Q: What is the target?

A: A surface-adhesin protein E-like domain-containing protein from Sphingopyxis sp. QXT-31. The site is a face of strands with exposed hydrophobic side chains, bordered by acidic loops and a helix.

Q: The target sequence is: MRAMMGMLAIAGAFGMAVPAMAQDWTFVTESDAGSVHYYDSASLKRSGGKVTFWSREDARNADVEDDYPLVSDALEEIDCAADKLRLIEIVDRDDQYQEVERFDFRSEVVWNAIAPNTVAASKRSAVCK

The starting nanobody is: QVQLVESGGGSVQAGGSLRLSCAASGYTSSRWRRAWFRQAPGKGDERVAVITTKSGKTNYADSVKGRFTISQDNAKNTVYLQMNSLKPEDTALYYCASFFVYEAAYSFFNWGQGTQVTVSS

The two are predicted to dock like this:
């Protein structure tokens, strides 16, 4: 207890100084199923009316299928003028945020219209100015 | 890079049975779902059956419920459609799909070329 507690508390600095990786998870919305969605505001990149950013879905308390990923990080791009979204990459993670599986869509680009009253629409509102 | 190849179509008399197969390459994830669709002459596409790759949960169109069964062999990346008690109205081009669903309103689809099923009276 004491040694583990003291070492664990000091080891708290281990993840805290948590590597110079800048992340700023900003709440976006909660889905009807109960997934909580964020975007990393530090990851925003704007070019030519398009915005690229990392988003996170936390489904640990959602009403989803048994094999649904606990946490997913997605690299997404929104064309704010055309009102379309595409996925570039998705990383599924366990409850300790370790990568379980990764999907790369760079070789097959698919743009989807952003429907009203969706998580995608909330992301558009958050990232398109 | 997901390629889908259907097989097992053909001609059969009403009341007969057929088993369709759909082999996939490059497909390995629980996020993918597999489905059978059909297109009858002069009709739009109808989703016949869906299976979730990992959970194995299924869903069927009312028109085939109780007669058709979707199944999978994940070791072979293959899905099957067992069609029993076939009727002339089941005549259609049957094709399989694999799709990736990200937040219900956003998905990727891959389609096979299809296999013809013809049911005679």
């Amino acid at each position: 207890m004491r040694a583990m507690m003291g070492m664990l508390a000091i080891a708290g600095a281990f993840g805290m100084a948590v590597p110079a990786m800048a992340q700023d998870w900003t709440f976006v919305t909660e889905s009807d199923a109960g997934s909580v969605h964020y975007y990393d505001s530090a990851s925003l990149k704007r070019s030519g009316g398009k915005v690229t950013f990392w988003s996170r879905e936390d489904a640990r308390n959602a009403d989803v299928e048994d094999d649904y990923p606990l946490v997913s990080d997605a690299l997404e791009e929104i064309d704010c003028a055309a009102d379309k979204l595409r996925l570039i990459e998705i990383v599924d993670r366990d409850d300790q945020y370790q990568e379980v599986e990764r999907f790369d869509f760079r070789s097959e680009v698919v743009w989807n219209a952003i429907a009203p009253n969706t998580v995608a629409a909330s992301k558009r509102s958050a990232v398109c100015k | 890079q997901v390629q889908l190849v259907e097989s097992g179509g053909g001609s059969v008399q009403a009341g007969g049975s057929l088993r369709l197969s759909c082999a996939a390459s490059g497909y390995t994830s629980s996020r993918w779902r597999r489905a059978w669709f059909r297109q009858a002459p002069g009709k739009g596409d109808e989703r016949v059956a869906v299976i979730t790759t990992k959970s194995g949960k299924t869903n069927y169109a009312d028109s085939v419920k109780g007669r058709f069964t979707i199944s999978q062999d994940n070791a072979k990346n293959t899905v099957y459609l067992q069609m029993n008690s076939l009727k002339p109205e089941d005549t259609a081009l049957y094709y399989c799909a694999s799709f990736f669903v990200y937040e219900a309103a956003y998905s990727f689809f891959n389609w096979g070329q299809g296999t013809q099923v013809t049911v005679s009276s």

How should I read the results?

A: Structures and binding outcomes are all computed, with nothing measured. Numbering runs sequentially along each chain, without an antibody scheme, and swaps are always in the binder.

Q: Take K54->N/Y102->M. In CDR2, K54 rests against target D67. In CDR3, Y102 packs against target A74, E76, L87 and I90 and hydrogen-bonds to E76 and K123.

A: Predicted binding is reduced, and no reliable pose emerges. Methionine lacks tyrosine's ring and hydroxyl, which may matter, but either swap could be responsible.

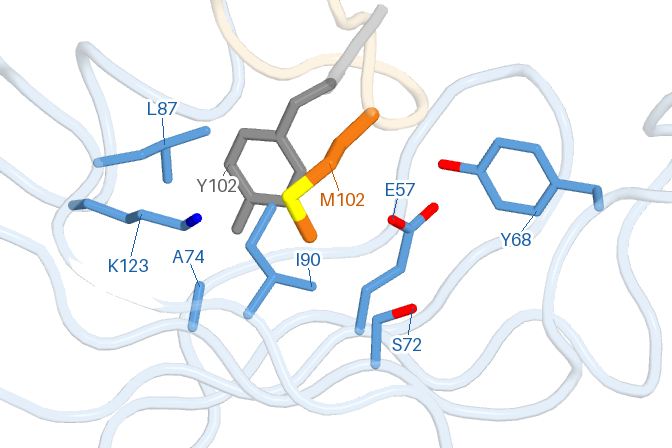
Y102->M near target A74, L87 and K123, with the old side chain gray, the new one orange and target residues blue. Dashes in these pictures mark polar contacts in a single prediction; only those that persist from model to model count as bonds in the text.

Q: What about W32->Y/F100->I/S107->V/F108->N? W32 in CDR1 grazes target F103, and S107 grazes target N112. F100 lies against target I90, F103 and F105, and F108 against target L87, F105 and V110.

A: This mutant is predicted to bind far better and becomes the current lead. The pose shifts: Y32 hydrogen-bonds to target E108, I100 meets target F105, and V107 packs against target N112. N108 touches target V110 and hydrogen-bonds to N112 through side chain and backbone. Binder K54 gains a salt bridge to target E101. Trading bulky rings for polar partners may improve the fit, though no swap is isolated.

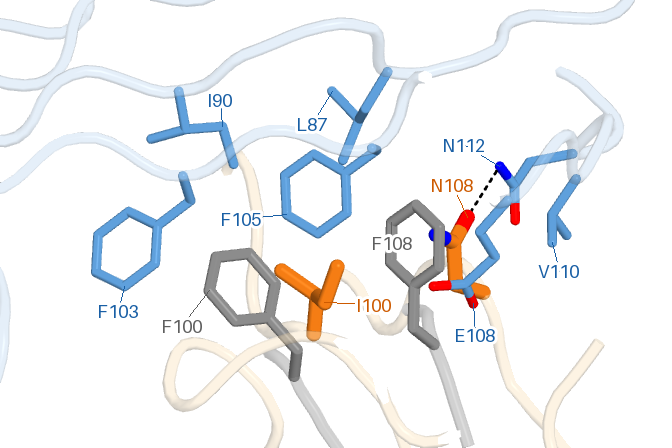
F108->N and F100->I near target F105, V110 and N112.

Q: And R31->D/S55->H/K57->G/E103->D? R31 lies across target I90, F103 and F105 and salt-bridges D92. Binder S55 hydrogen-bonds to target D67, while K57 pairs with target D66 and E103 with target K123.

A: It ranks far lower. In a shifted pose, D103 keeps its salt bridge, but D31 and G57 lose theirs and H55 turns to target E101. Removing positive charge probably suits this acidic surface poorly.

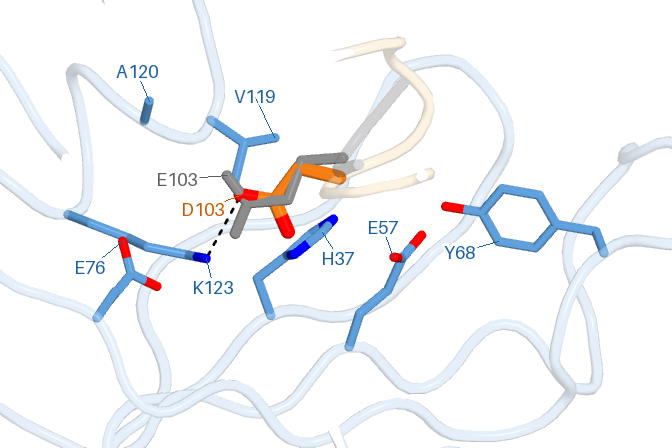
E103->D near target H37, V119 and K123.

Q: How does T28->R/Y32->V/S55->H/K57->H fare? T28 has no steady partner; the others engage target E108, D67 and D66, respectively.

A: It is predicted to bind worse. R28 only brushes target E101, and H55 still bonds to target D67. V32 loses its hydrogen bond and H57 its salt bridge, the likely costs.

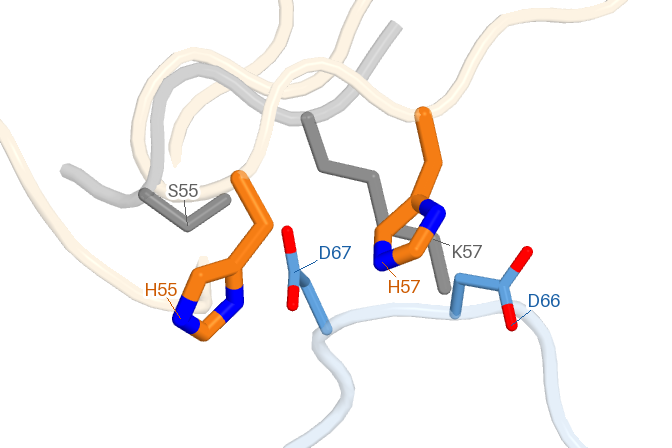
K57->H and S55->H beside target D66 and D67.

Q: Consider R31->Q/R33->L/K57->R/A104->P. R31, R33 and K57 pair with target D92, E65 and D66, and A104 skims target Y68.

A: Predicted binding is greatly reduced, with no dependable pose. R57 keeps its charge, but neutralizing the CDR1 arginines or stiffening CDR3 with proline could be harmful.

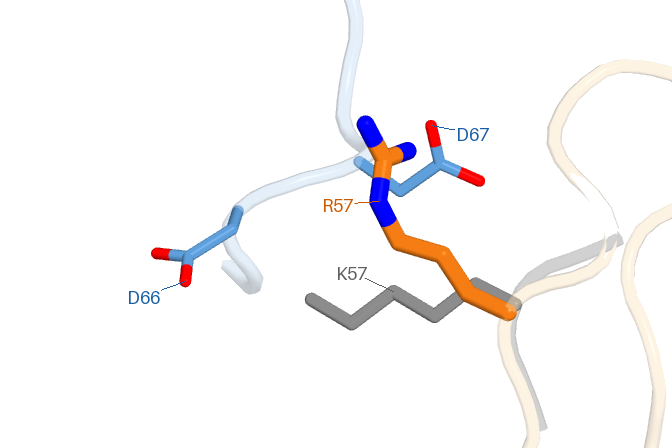
K57->R near target D66 and D67, laid onto the earlier design's pose.

Q: What of R31->T/Y102->W? R31 spans target D92 and its hydrophobic neighbors. Y102 hydrogen-bonds to target S55, E76 and K123 and packs against A74 and L87.

A: The pair is predicted to be strongly deleterious. The placement is uncertain, but threonine lacks arginine's reach and charge, and tryptophan may be too bulky.

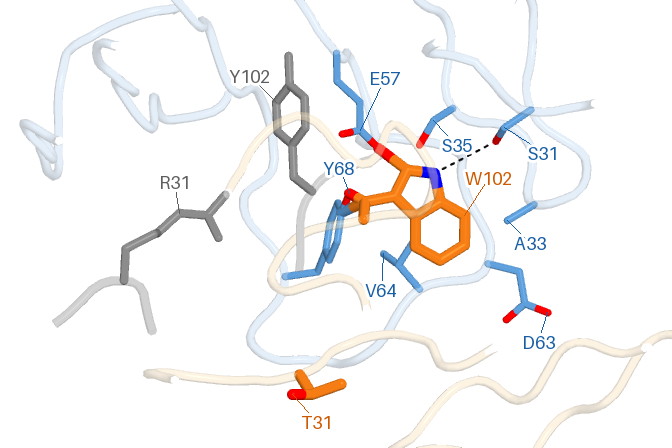
Y102->W and R31->T, with target E57, D63 and Y68.

Q: Then R31->S/S55->F, at the residues contacting target D92 and D67?

A: This ranks far lower. S31 keeps only target F103, F55 hardly reaches target E101, and binder T52 also loses its bond to target D67. Weaker anchoring to both aspartates is a plausible cause.

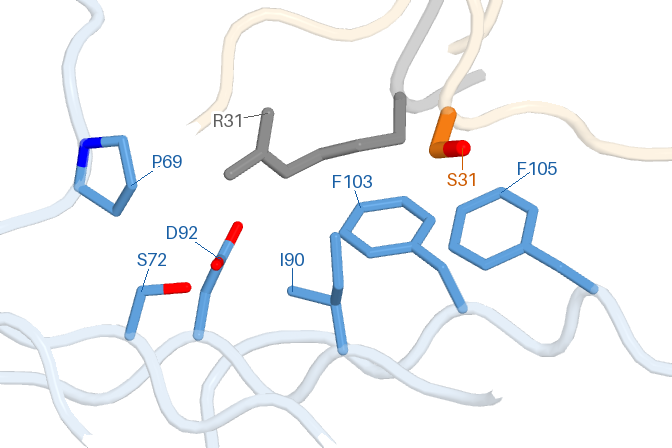
R31->S near target I90, D92 and F103.

Q: R31->E/T52->G changes the partner of target D92 and a threonine hydrogen-bonded to target D67. What happens?

A: It is predicted to impair binding severely. E31 touches only target F103, and G52 has no lasting contact. Binder R33 and S55 also lose their bonds to the acidic loop, suggesting that these contacts support one another.

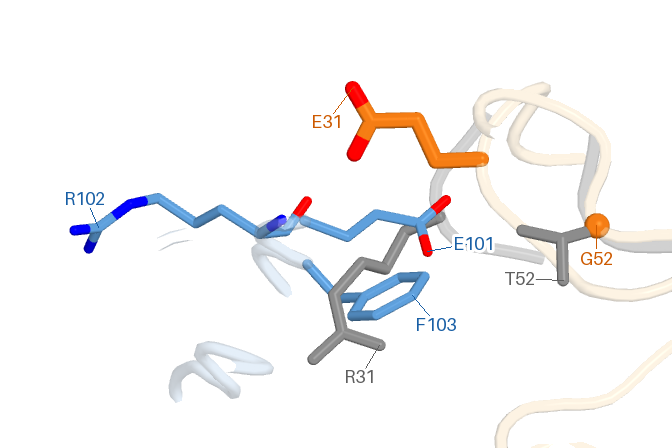
R31->E and T52->G near target E101, R102 and F103, with the old binder laid onto the new pose.

Q: How about R31->G/Y32->T/I100->H/Y102->F? The old residues contact target D92, E108, F105 and E76, respectively, among others.

A: Predicted binding is sharply reduced, and no pose is trustworthy. Losing arginine's charge and tyrosine's hydroxyl at 102 may contribute, but the causes cannot be separated.

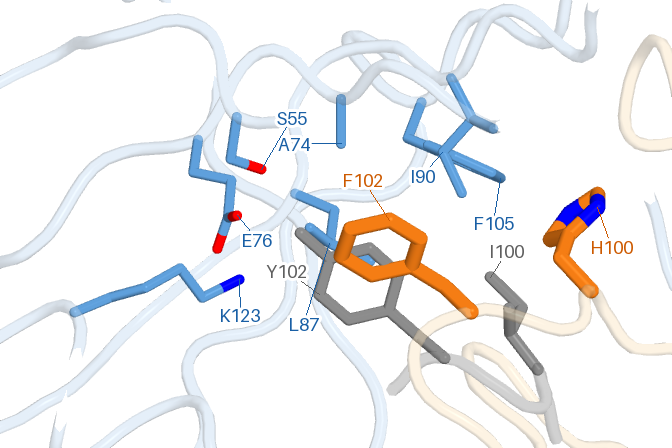
Y102->F and I100->H near target E76, F105 and K123.

Q: And T28->I/Y32->H/T52->G/N108->Y? T28 is free, Y32 bonds to target E108, T52 to target D67, and N108 to target N112.

A: The mutant is predicted to bind far worse. I28 stays free and H32 preserves the bond to target E108. The likelier costs are G52, which loses contact, and Y108, which merely grazes target V110 and N112.

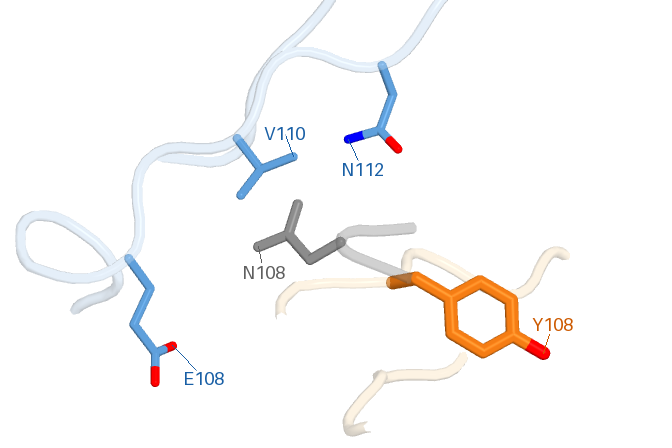
N108->Y near target E108, V110 and N112.

Q: Take S29->L/N108->A. S29 brushes target F103 and F105, while N108 holds target V110 and N112.

A: It ranks much lower. L29 packs against target F103, but A108 has no steady contact and binder V107 leaves target N112. The added packing apparently cannot offset that loss.

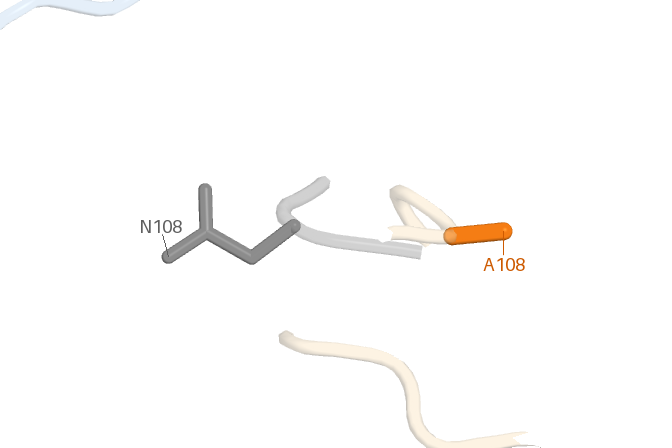
N108->A, with the old binder laid onto the new pose and no target residue close enough to draw.

Q: What about Y32->S/N108->I, where the old side chains hydrogen-bond to target E108 and N112?

A: These swaps are predicted to be highly deleterious. Neither keeps its bonds, and binder T52 and S55 lose theirs to target D67. Serine is probably too short, and isoleucine's side chain cannot hydrogen-bond.

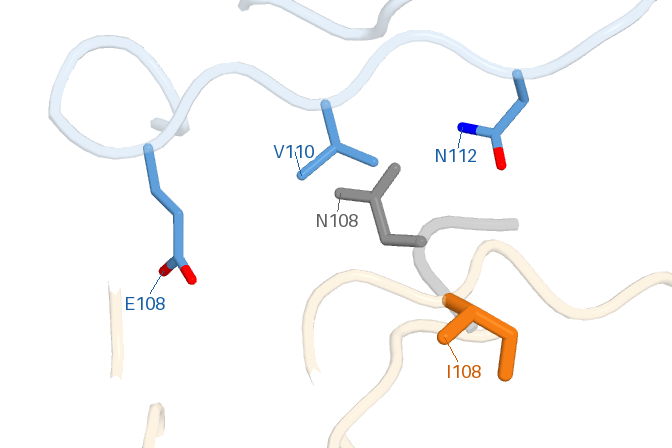
N108->I near target E108, V110 and N112.

Q: Consider T28->I/A104->G. T28 has no steady partner, and A104 skims target Y68.

A: Predicted binding is improved, making this the current lead. I28 remains free and G104 still skims target Y68, while binder Q1 now touches target V110. Glycine might ease the CDR3 conformation, but the contacts do not clearly explain the gain.

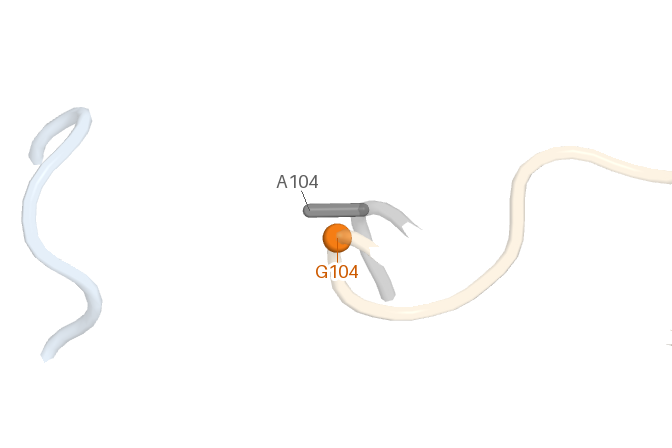
A104->G, with no target residue close enough to draw.

Q: How does Y102->F/N108->L do? Y102 bonds to target S55, E76 and K123, and N108 to target N112.

A: It ranks lower. F102 packs against target A74, E76, L85 and L87, and L108 against target F105 and V110. Both lose their hydrogen bonds, which packing alone seems unable to replace.

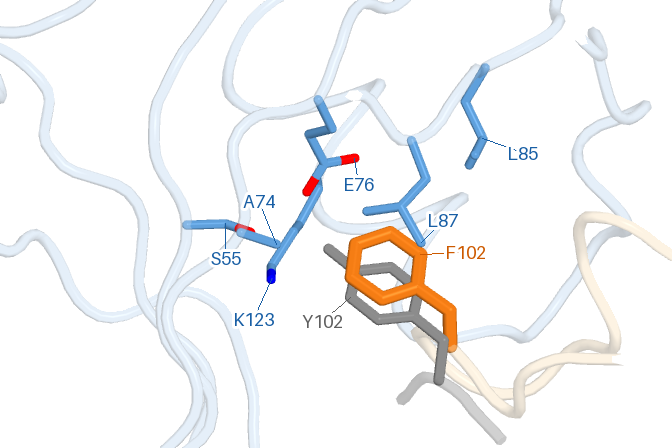
Y102->F near target A74, E76, L87 and K123.

Q: And Y32->H/E103->H? Y32 bonds to target E108. E103 touches target H37 and V119 and salt-bridges K123, close to the like-charged E76.

A: This is predicted to impair binding. H32 loses its bond here, and H103 trades the salt bridge for hydrogen bonds to target K123 and the S72 backbone. Relieving the repulsion may not repay those losses.

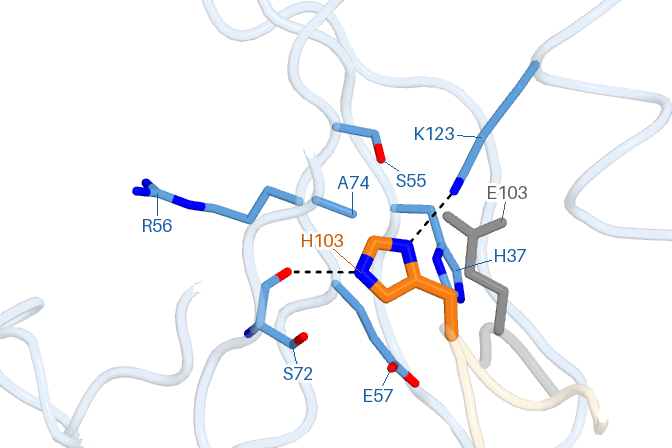
E103->H near target H37, S72 and K123.

Q: What of R31->D/Y102->L? R31 pairs with target D92 beside I90, F103 and F105, and Y102 sits between target L87 and K123.

A: It is predicted to bind far worse. D31 puts negative charge next to target D92, and L102 only grazes target A74, E76 and L87. Repulsion and lost hydrogen bonds probably both contribute.

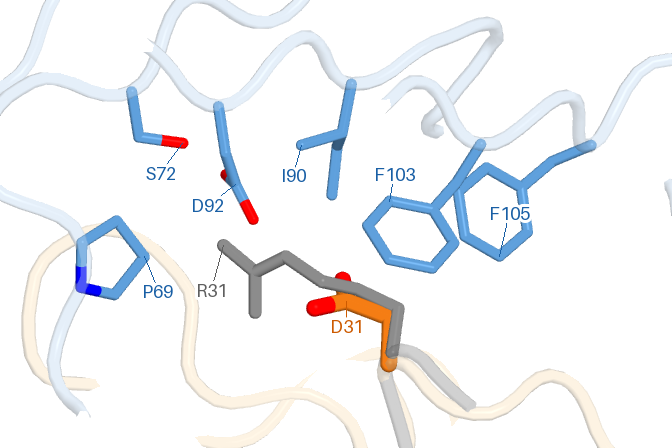
R31->D near target D92, F103 and F105.

Q: Which design is best overall?

A: The current lead, carrying T28->I/W32->Y/F100->I/A104->G/S107->V/F108->N. It is predicted to bind far better than the start, with a confidently modelled interface.

Its sequence is: QVQLVESGGGSVQAGGSLRLSCAASGYISSRYRRAWFRQAPGKGDERVAVITTKSGKTNYADSVKGRFTISQDNAKNTVYLQMNSLKPEDTALYYCASFIVYEGAYVNFNWGQGTQVTVSS

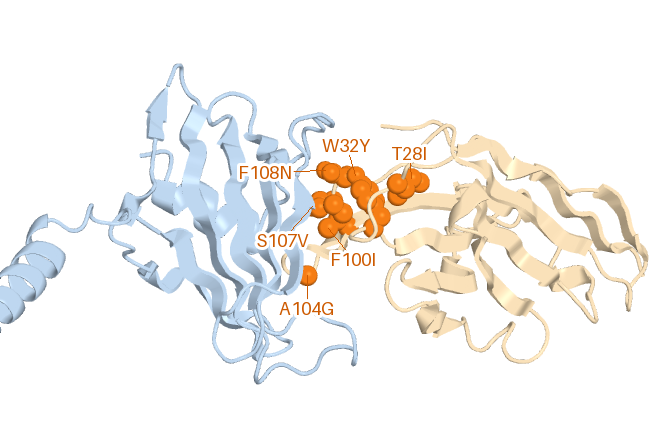
The final complex, with the target pale blue, the binder pale orange and side chains that differ from the start as orange spheres.

Q: What does this target want from a binder?

A: The predictions favor positive charge facing its acids: binder R31, R33, K54 and K57 opposite target D92, E65, E101 and D66. R31 also covers the hydrophobic patch around target F103, and small hydroxyl residues at binder 52 and 55 suit target D67.

They also favor side chains that both pack and make polar bonds: Y32 at target E108, Y102 between target L87 and K123, E103 at target K123, and N108 at target N112. Aliphatic I100 and V107 add packing, and glycine suits binder 104.

Since swaps always came in groups, individual effects remain inferences. The predictions argue against shortening R31 or making it acidic, stripping CDR2 of its polar contacts, and replacing Y102 or N108 with purely hydrophobic side chains.